Researcher: The target is bacterial 7,8-dihydroneopterin aldolase, an enzyme of folate synthesis. The site is a mostly helical surface where hydrophobic side chains lie among charged ones.

Target sequence: MKGTILLEGLEIECIVGIHPHERSEPQKLFVDVELDRDFDAAQATEDVEHTVDYVDLAQALTDLAVRGRFRLIETFAERAAEMIIETFRADRVGLEVKKPAAVPRARWAAVKVERFA

Starting minibinder: GEEEERKILRKLKSILRKAERLMKEGGDKKKIKKILEELKRDVIFFTAFAKDPEEAPKIFRKAKKLLKKLD

Predicted starting complex, target first:
Amino acid sequence: MKGTILLEGLEIECIVGIHPHERSEPQKLFVDVELDRDFDAAQATEDVEHTVDYVDLAQALTDLAVRGRFRLIETFAERAAEMIIETFRADRVGLEVKKPAAVPRARWAAVKVERFA
Amino acid sequence: GEEEERKILRKLKSILRKAERLMKEGGDKKKIKKILEELKRDVIFFTAFAKDPEEAPKIFRKAKKLLKKLD
Repeated sequence: MKGTILLEGLEIECIVGIHPHERSEPQKLFVDVELDRDFDAAQATEDVEHTVDYVDLAQALTDLAVRGRFRLIETFAERAAEMIIETFRADRVGLEVKKPAAVPRARWAAVKVERFA
Repeated sequence: GEEEERKILRKLKSILRKAERLMKEGGDKKKIKKILEELKRDVIFFTAFAKDPEEAPKIFRKAKKLLKKLD
């Protein structure tokens, strides 16, 4: 059985952006993840090791963003999608990365990326 | 490039083997957990940037399994 795993509204506090104040003051990003995968093994065993561990996914995204200190959210999104495909063995990943307070009077600026295995 | 990535990957593998050895020898669980958590972070970063991550995702999954054994 194929399905989509969703992790929505993941809050990450990290250094991101190109402006001088952004290089020293952490900002909050919000990340939504869609992950397509085959769940046949997990269904047969009810073992989390045969499906995606949401805690691992959230921690991996957080670790990448924090260590990466990205200048552009586009770069973070691209690298994160690549990492998820490989690490969590996804058939497809969709990512949306929201950067609040990037534009006056806008709730956020965001990027969406998609990657297939 | 490729030579530097291979050197990093060899180091990641060596760290995993060190953690496995310490576990077999009855080493300090807190120290071993710290090694494995750092290894997971290093592997995630390598996988995100490497041109060819090779078996790095497997190292992540092995480290995760070892951490569960320590809990």

How do they meet?

Modeller: All structures and binding outcomes here are computed predictions, and none comes from an experiment. On binder helix 2, I44, T47 and A48 cover target A60, L64 and M83, while K40 and D42 form salt bridges with target D56 and R67, respectively. Binder helix 3 reaches target D56, E86, T87 and R89. Each candidate is made from the best design so far, the reference, and compared with it.

Researcher: What does F45M/P57A do?

Modeller: It ranks about the same, so the reference stays. On helix 2, methionine keeps the phenylalanine's contact with target R67 and adds target L64. On helix 3, alanine touches target E86 as proline does, although binder T47 loses that residue.

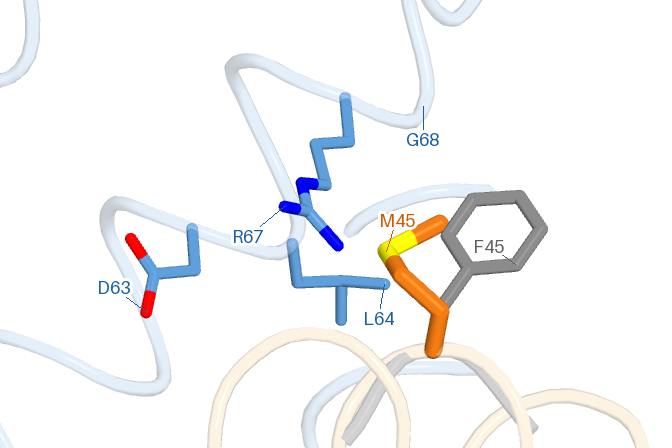
F45M near target L64 and R67, with the old side chain gray, the new one orange and target residues blue. These views use one predicted model apiece and draw its polar contacts as dashes; the text counts only contacts that most of the models share.

Researcher: And R41T/F45Q/R61Q?

Modeller: Predicted binding is weaker. Binder T41 gains a hydrogen bond to target D63, Q45 still meets target R67, and Q61 keeps the hydrogen bond to the backbone of target T87 while removing a positive charge near target R89. These contacts don't explain the decline.

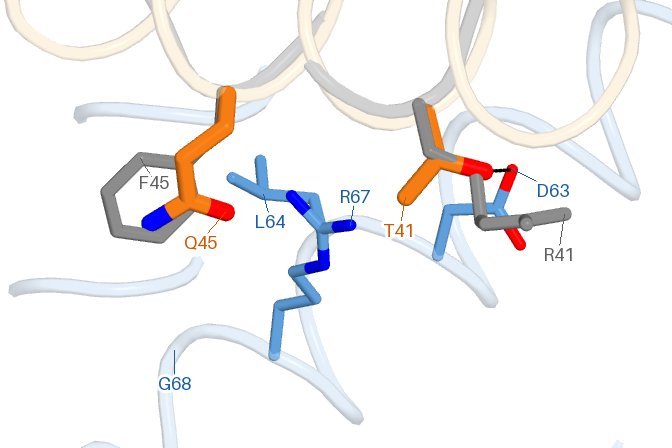
F45Q and R41T beside target D63, L64 and R67.

Researcher: How does D42G/F45I/K65Q fare?

Modeller: It ranks worse. Glycine gives up the salt bridge to target R67 and may also loosen helix 2. Binder I45 lies against target D63 and R67, and position 65 on helix 3 has no lasting contact before or after. The glycine is a plausible cause, but it isn't isolated.

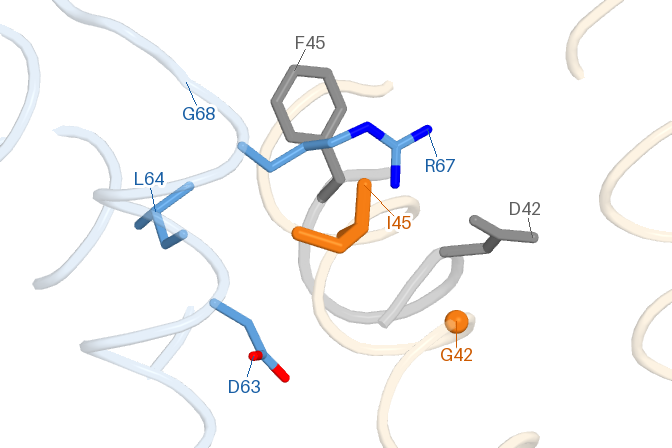
F45I and D42G with target D63, L64 and R67.

Researcher: What about R41N/P53H/R61N?

Modeller: This candidate underperforms badly in silico and cannot be placed reliably on the target. In the reference, R41 touches target D63, the loop residue P53 touches target E86, and R61 hydrogen bonds to target T87. Which change matters most is unclear.

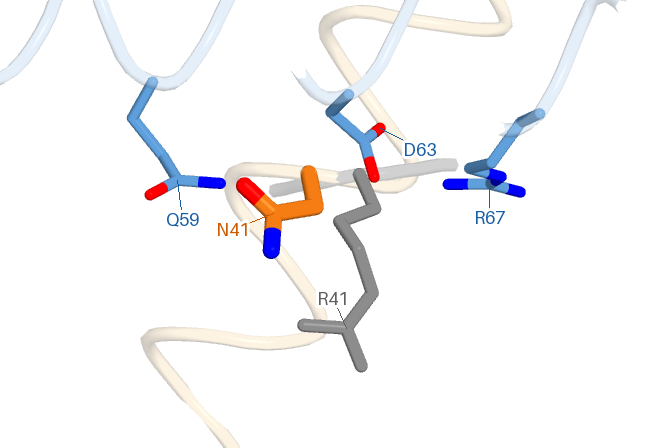
R41N with target Q59, D63 and R67.

Researcher: What happens with F45D/F60K/K64N?

Modeller: Predicted binding is far weaker, with no dependable model of the complex. Charged groups replace the rings resting on target R67 and T87, and asparagine cannot reproduce the lysine's salt bridge to target D56. The cost of stripping water from the new charges may contribute.

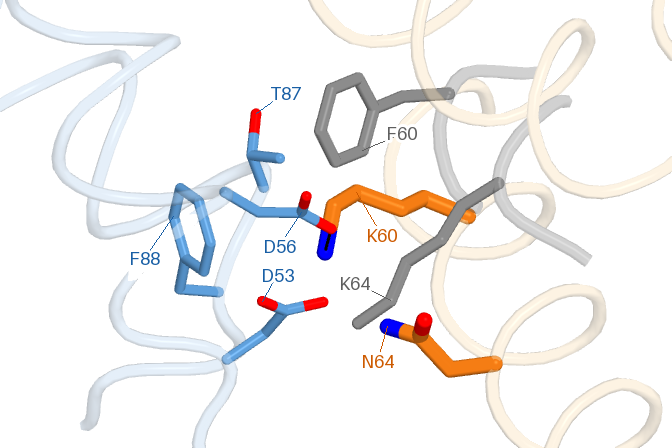
F60K and K64N near target D56, T87 and F88.

Researcher: And F60L/R61N?

Modeller: It ranks far worse, and its placement is uncertain. Both original helix 3 residues engage target T87, one through packing and one through a hydrogen bond. Smaller replacements may fall short of that surface, even though leucine remains hydrophobic.

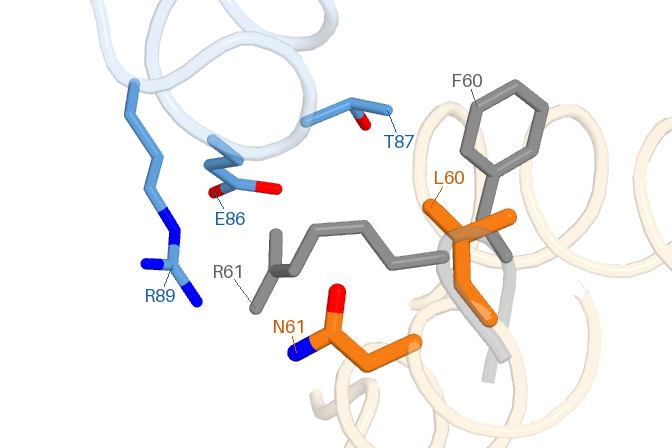
R61N and F60L beside target E86, T87 and R89.

Researcher: How about I44M/P53R?

Modeller: The pair is predicted to be harmless but brings no gain, so it isn't kept. At binder position 44, methionine retains target A60 and trades target M83 for T87 and F88. The loop arginine adds salt bridges to target E82 and E86 but approaches the like charge of target R115. Gains and losses may cancel.

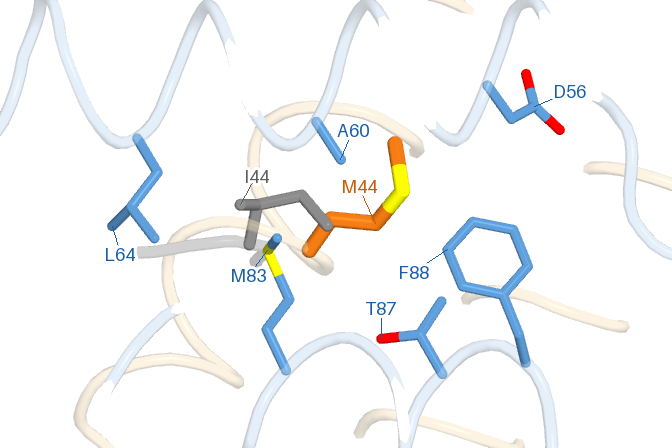
I44M among target A60, M83, T87 and F88.

Researcher: What comes of A48V/F49H/K64R?

Modeller: Predicted binding is much weaker, and no trustworthy arrangement emerges. In the reference, A48 fits against target L64 and R79, F49 against target F70 and R79, and K64 pairs with target D56. Valine may crowd a tight spot, and histidine offers a smaller, more polar ring. Arginine keeps the charge, but its effect can't be separated.

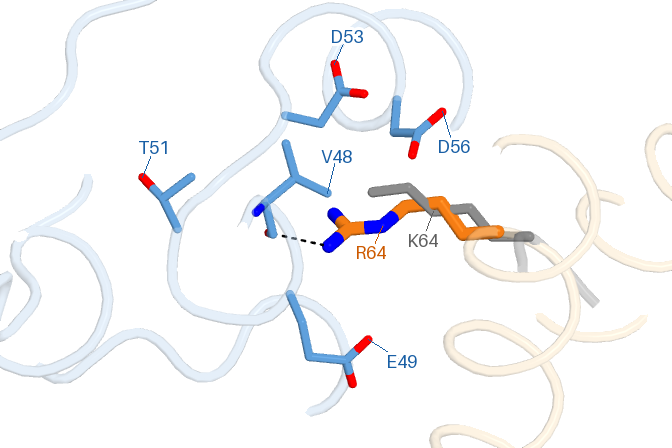
K64R near target E49, D53 and D56.

Researcher: What does F45M do alone?

Modeller: It ranks better and becomes the reference. Binder M45 touches target L64 as well as R67, probably because a flexible chain reaches where a rigid ring cannot. Binder E38 also gains a salt bridge to target R67, and binder R41 moves against that arginine despite their like charges. The earlier tie suggests that P57A offsets this benefit.

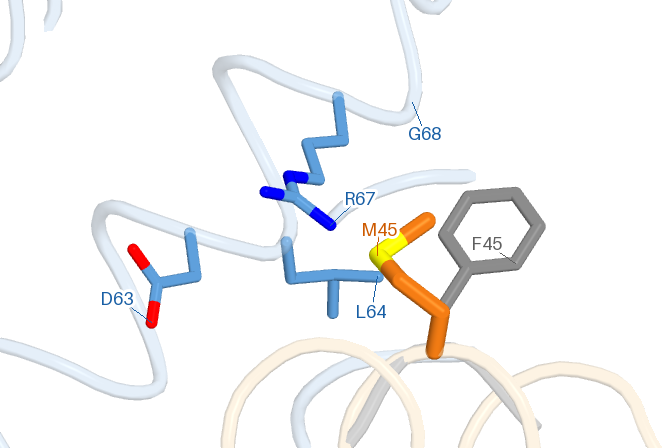
F45M beside target D63, L64 and R67.

Researcher: And E38D/R41A/T47I?

Modeller: Predicted binding is stronger, and all three helix 2 changes carry forward. Alanine still touches target D63 but removes the positive charge beside target R67. Isoleucine keeps threonine's contacts with target M83 and E86, offering the methionine a more hydrophobic partner. Either could help, apparently outweighing the salt bridge lost as the shorter D38 only grazes target R67.

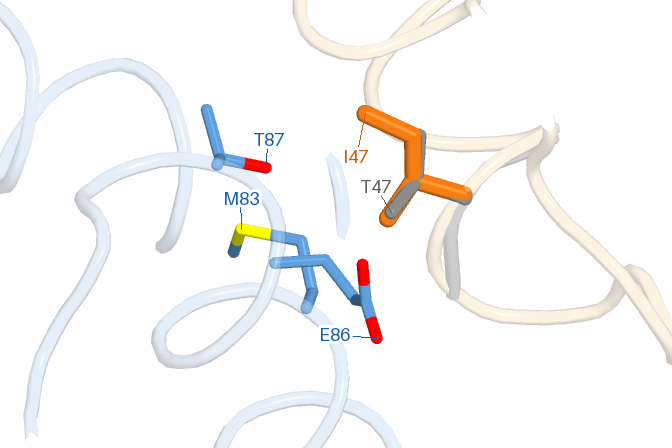
T47I with target M83, E86 and T87.

Researcher: How does E54K/F60Y/R61D compare?

Modeller: It outperforms the reference in silico and replaces it. Binder Y60 keeps a ring against target D56 and T87, loses target F88, and adds a hydrogen bond to target D56. Binder D61 turns a like-charge encounter with target R89 into a salt bridge, and binder D38 now pairs with target R67. Loop position 54 has no stable contact either way, so the helix 3 changes seem the likelier contributors.

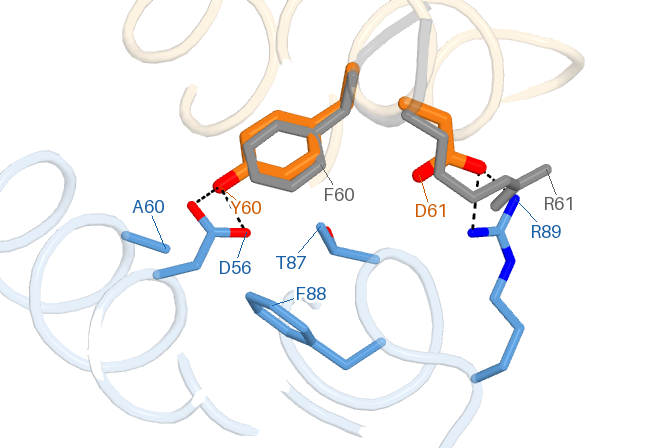
F60Y and R61D near target D56, T87 and R89.

Researcher: What about I44M/K58G?

Modeller: This ranks far worse. Binder I44 spans target A60, M83 and T87, whereas methionine reaches only M83. Binder K58 merely brushes target R89, but glycine loses even that and may destabilize helix 3. Since I44M also appears in an earlier tie, it can't simply take the blame.

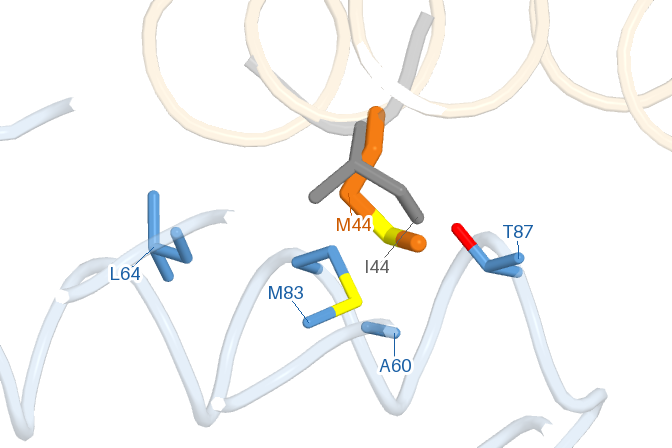
I44M with target A60, L64, M83 and T87.

Researcher: And A48D/Y60D?

Modeller: The pair is predicted to be very harmful, leaving the binding geometry unresolved. One aspartate replaces the alanine against hydrophobic target L64, and the other replaces the tyrosine bonded to acidic target D56. A buried charge and repulsion between acids are both reasonable suspects.

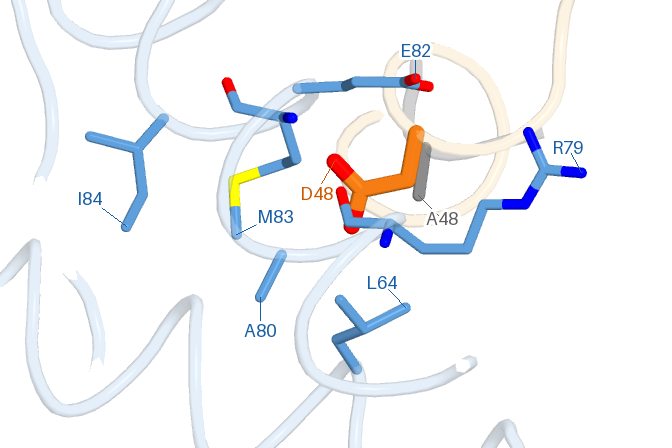
A48D, laid onto the earlier design's pose, near target L64, R79 and M83.

Researcher: What is the effect of A41L/I44L/P57F?

Modeller: Predicted binding is far weaker, and the binder shifts. Position 41 keeps its partners, but binder L44 leaves target A60, M83 and T87 for D63 and L64. Binder F57 spreads over target E82, M83, E86 and T87, where proline touches only E86. Despite new contacts with target F70 and R79, binder D38 and K40 lose their salt bridges and M45 loses target L64. The altered shapes may push the helices out of register.

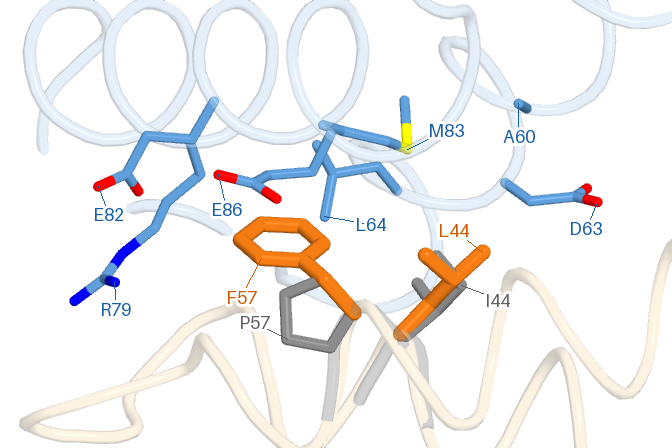
I44L and P57F near target D63, L64, M83 and E86, with the old binder laid onto the new pose.

Researcher: How about E37R/K64H?

Modeller: Together they are predicted to be helpful, and this candidate becomes the reference. Binder H64 rests against target D56 in place of the lysine's salt bridge, while position 37 on helix 2 makes no persistent contact in either form. The contacts don't account for the gain, though arginine might suit the target's acidic surface at longer range.

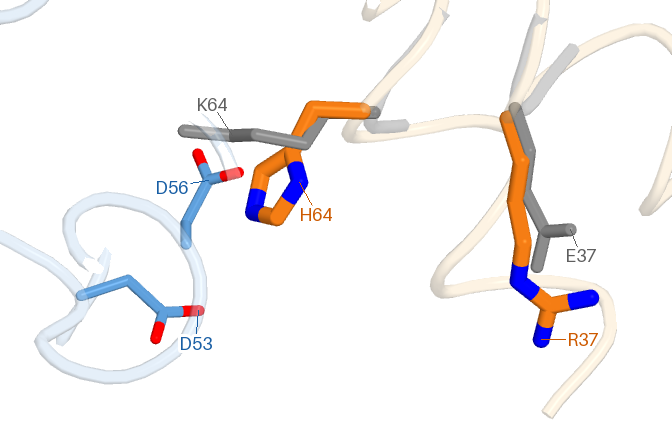
K64H and E37R with target D53 and D56.

Researcher: What does Y60K/H64K do?

Modeller: It underperforms by a wide margin in silico, with no credible bound position. Both rings against target D56 are gone, including the tyrosine that hydrogen bonds to it and covers target T87. Earlier references accommodate K64, which points toward Y60K: an opposite charge near target D56 seems a poor substitute for the ring.

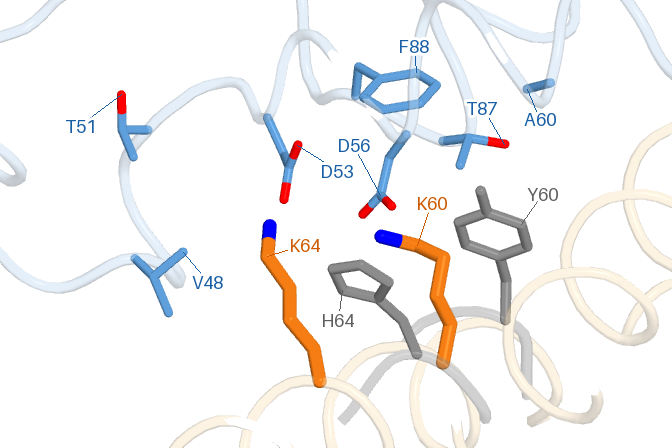
Y60K and H64K near target D53, D56 and T87.

Researcher: And K40E/I44V/Y60L?

Modeller: It ranks far worse, and the complex is too uncertain to read new contacts. Glutamate puts an acid where lysine pairs with target D56. Valine shortens the side chain spanning target A60, L64, M83 and T87, and leucine lacks tyrosine's ring and hydroxyl. Any of these could contribute.

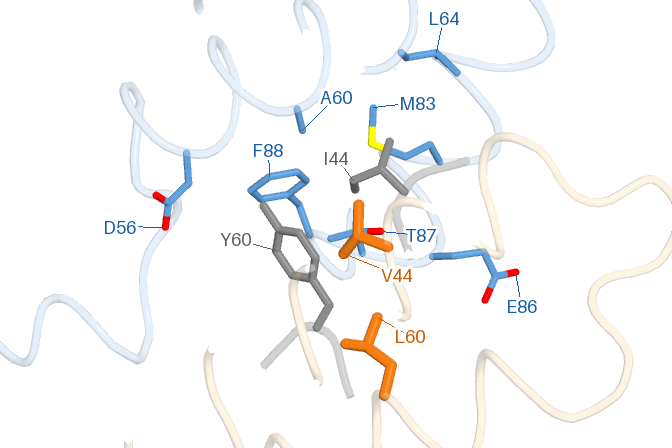
I44V and Y60L among target D56, A60, M83 and T87.

Researcher: Which design is best overall?

Modeller: The one carrying E37R/E38D/R41A/F45M/T47I/E54K/F60Y/R61D/K64H. It ranks far better than the start, and its interface is confidently predicted.

Final sequence: GEEEERKILRKLKSILRKAERLMKEGGDKKKIKKILRDLKADVIMFIAFAKDPKEAPKIYDKAHKLLKKLD

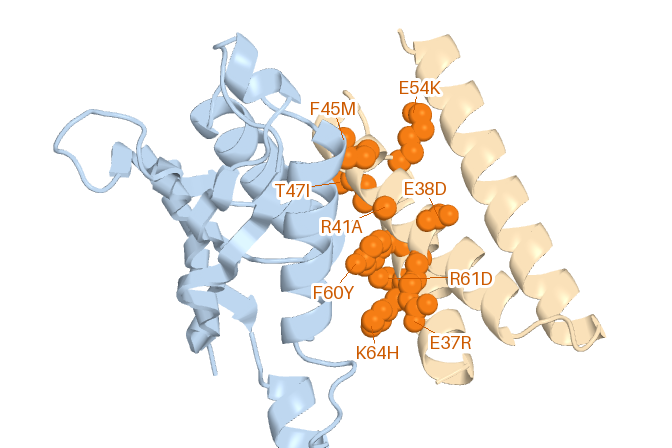
The final complex, with the target pale blue, the binder pale orange and side chains that differ from the start as orange spheres.

Researcher: So what does this target want from a binder?

Modeller: The predictions favor a hydrophobic face on helix 2 over target A60, L64 and M83: branched I44 and I47, small A48 and flexible M45, with F49 against target F70 and R79. Only F45M shows its benefit in isolation. On helix 3 they favor an aromatic residue at 60, with tyrosine able to hydrogen bond to target D56. The best design also sets H64 against target D56 and keeps P53 and P57 against target E86.

Around that core, the favored charges are complementary: binder K40 with target D56, binder D42 with target R67, binder D61 with target R89, and binder K68 with target D53. Small, neutral A41 avoids a like charge beside target R67.

Judging from combined changes, the predictions discourage charges at binder positions 48 and 60, losing the ring at 60, glycine within the helices, and reshaping positions 44 and 57 together. Extra contacts alone don't ensure stronger predicted binding, especially when they displace the existing fit.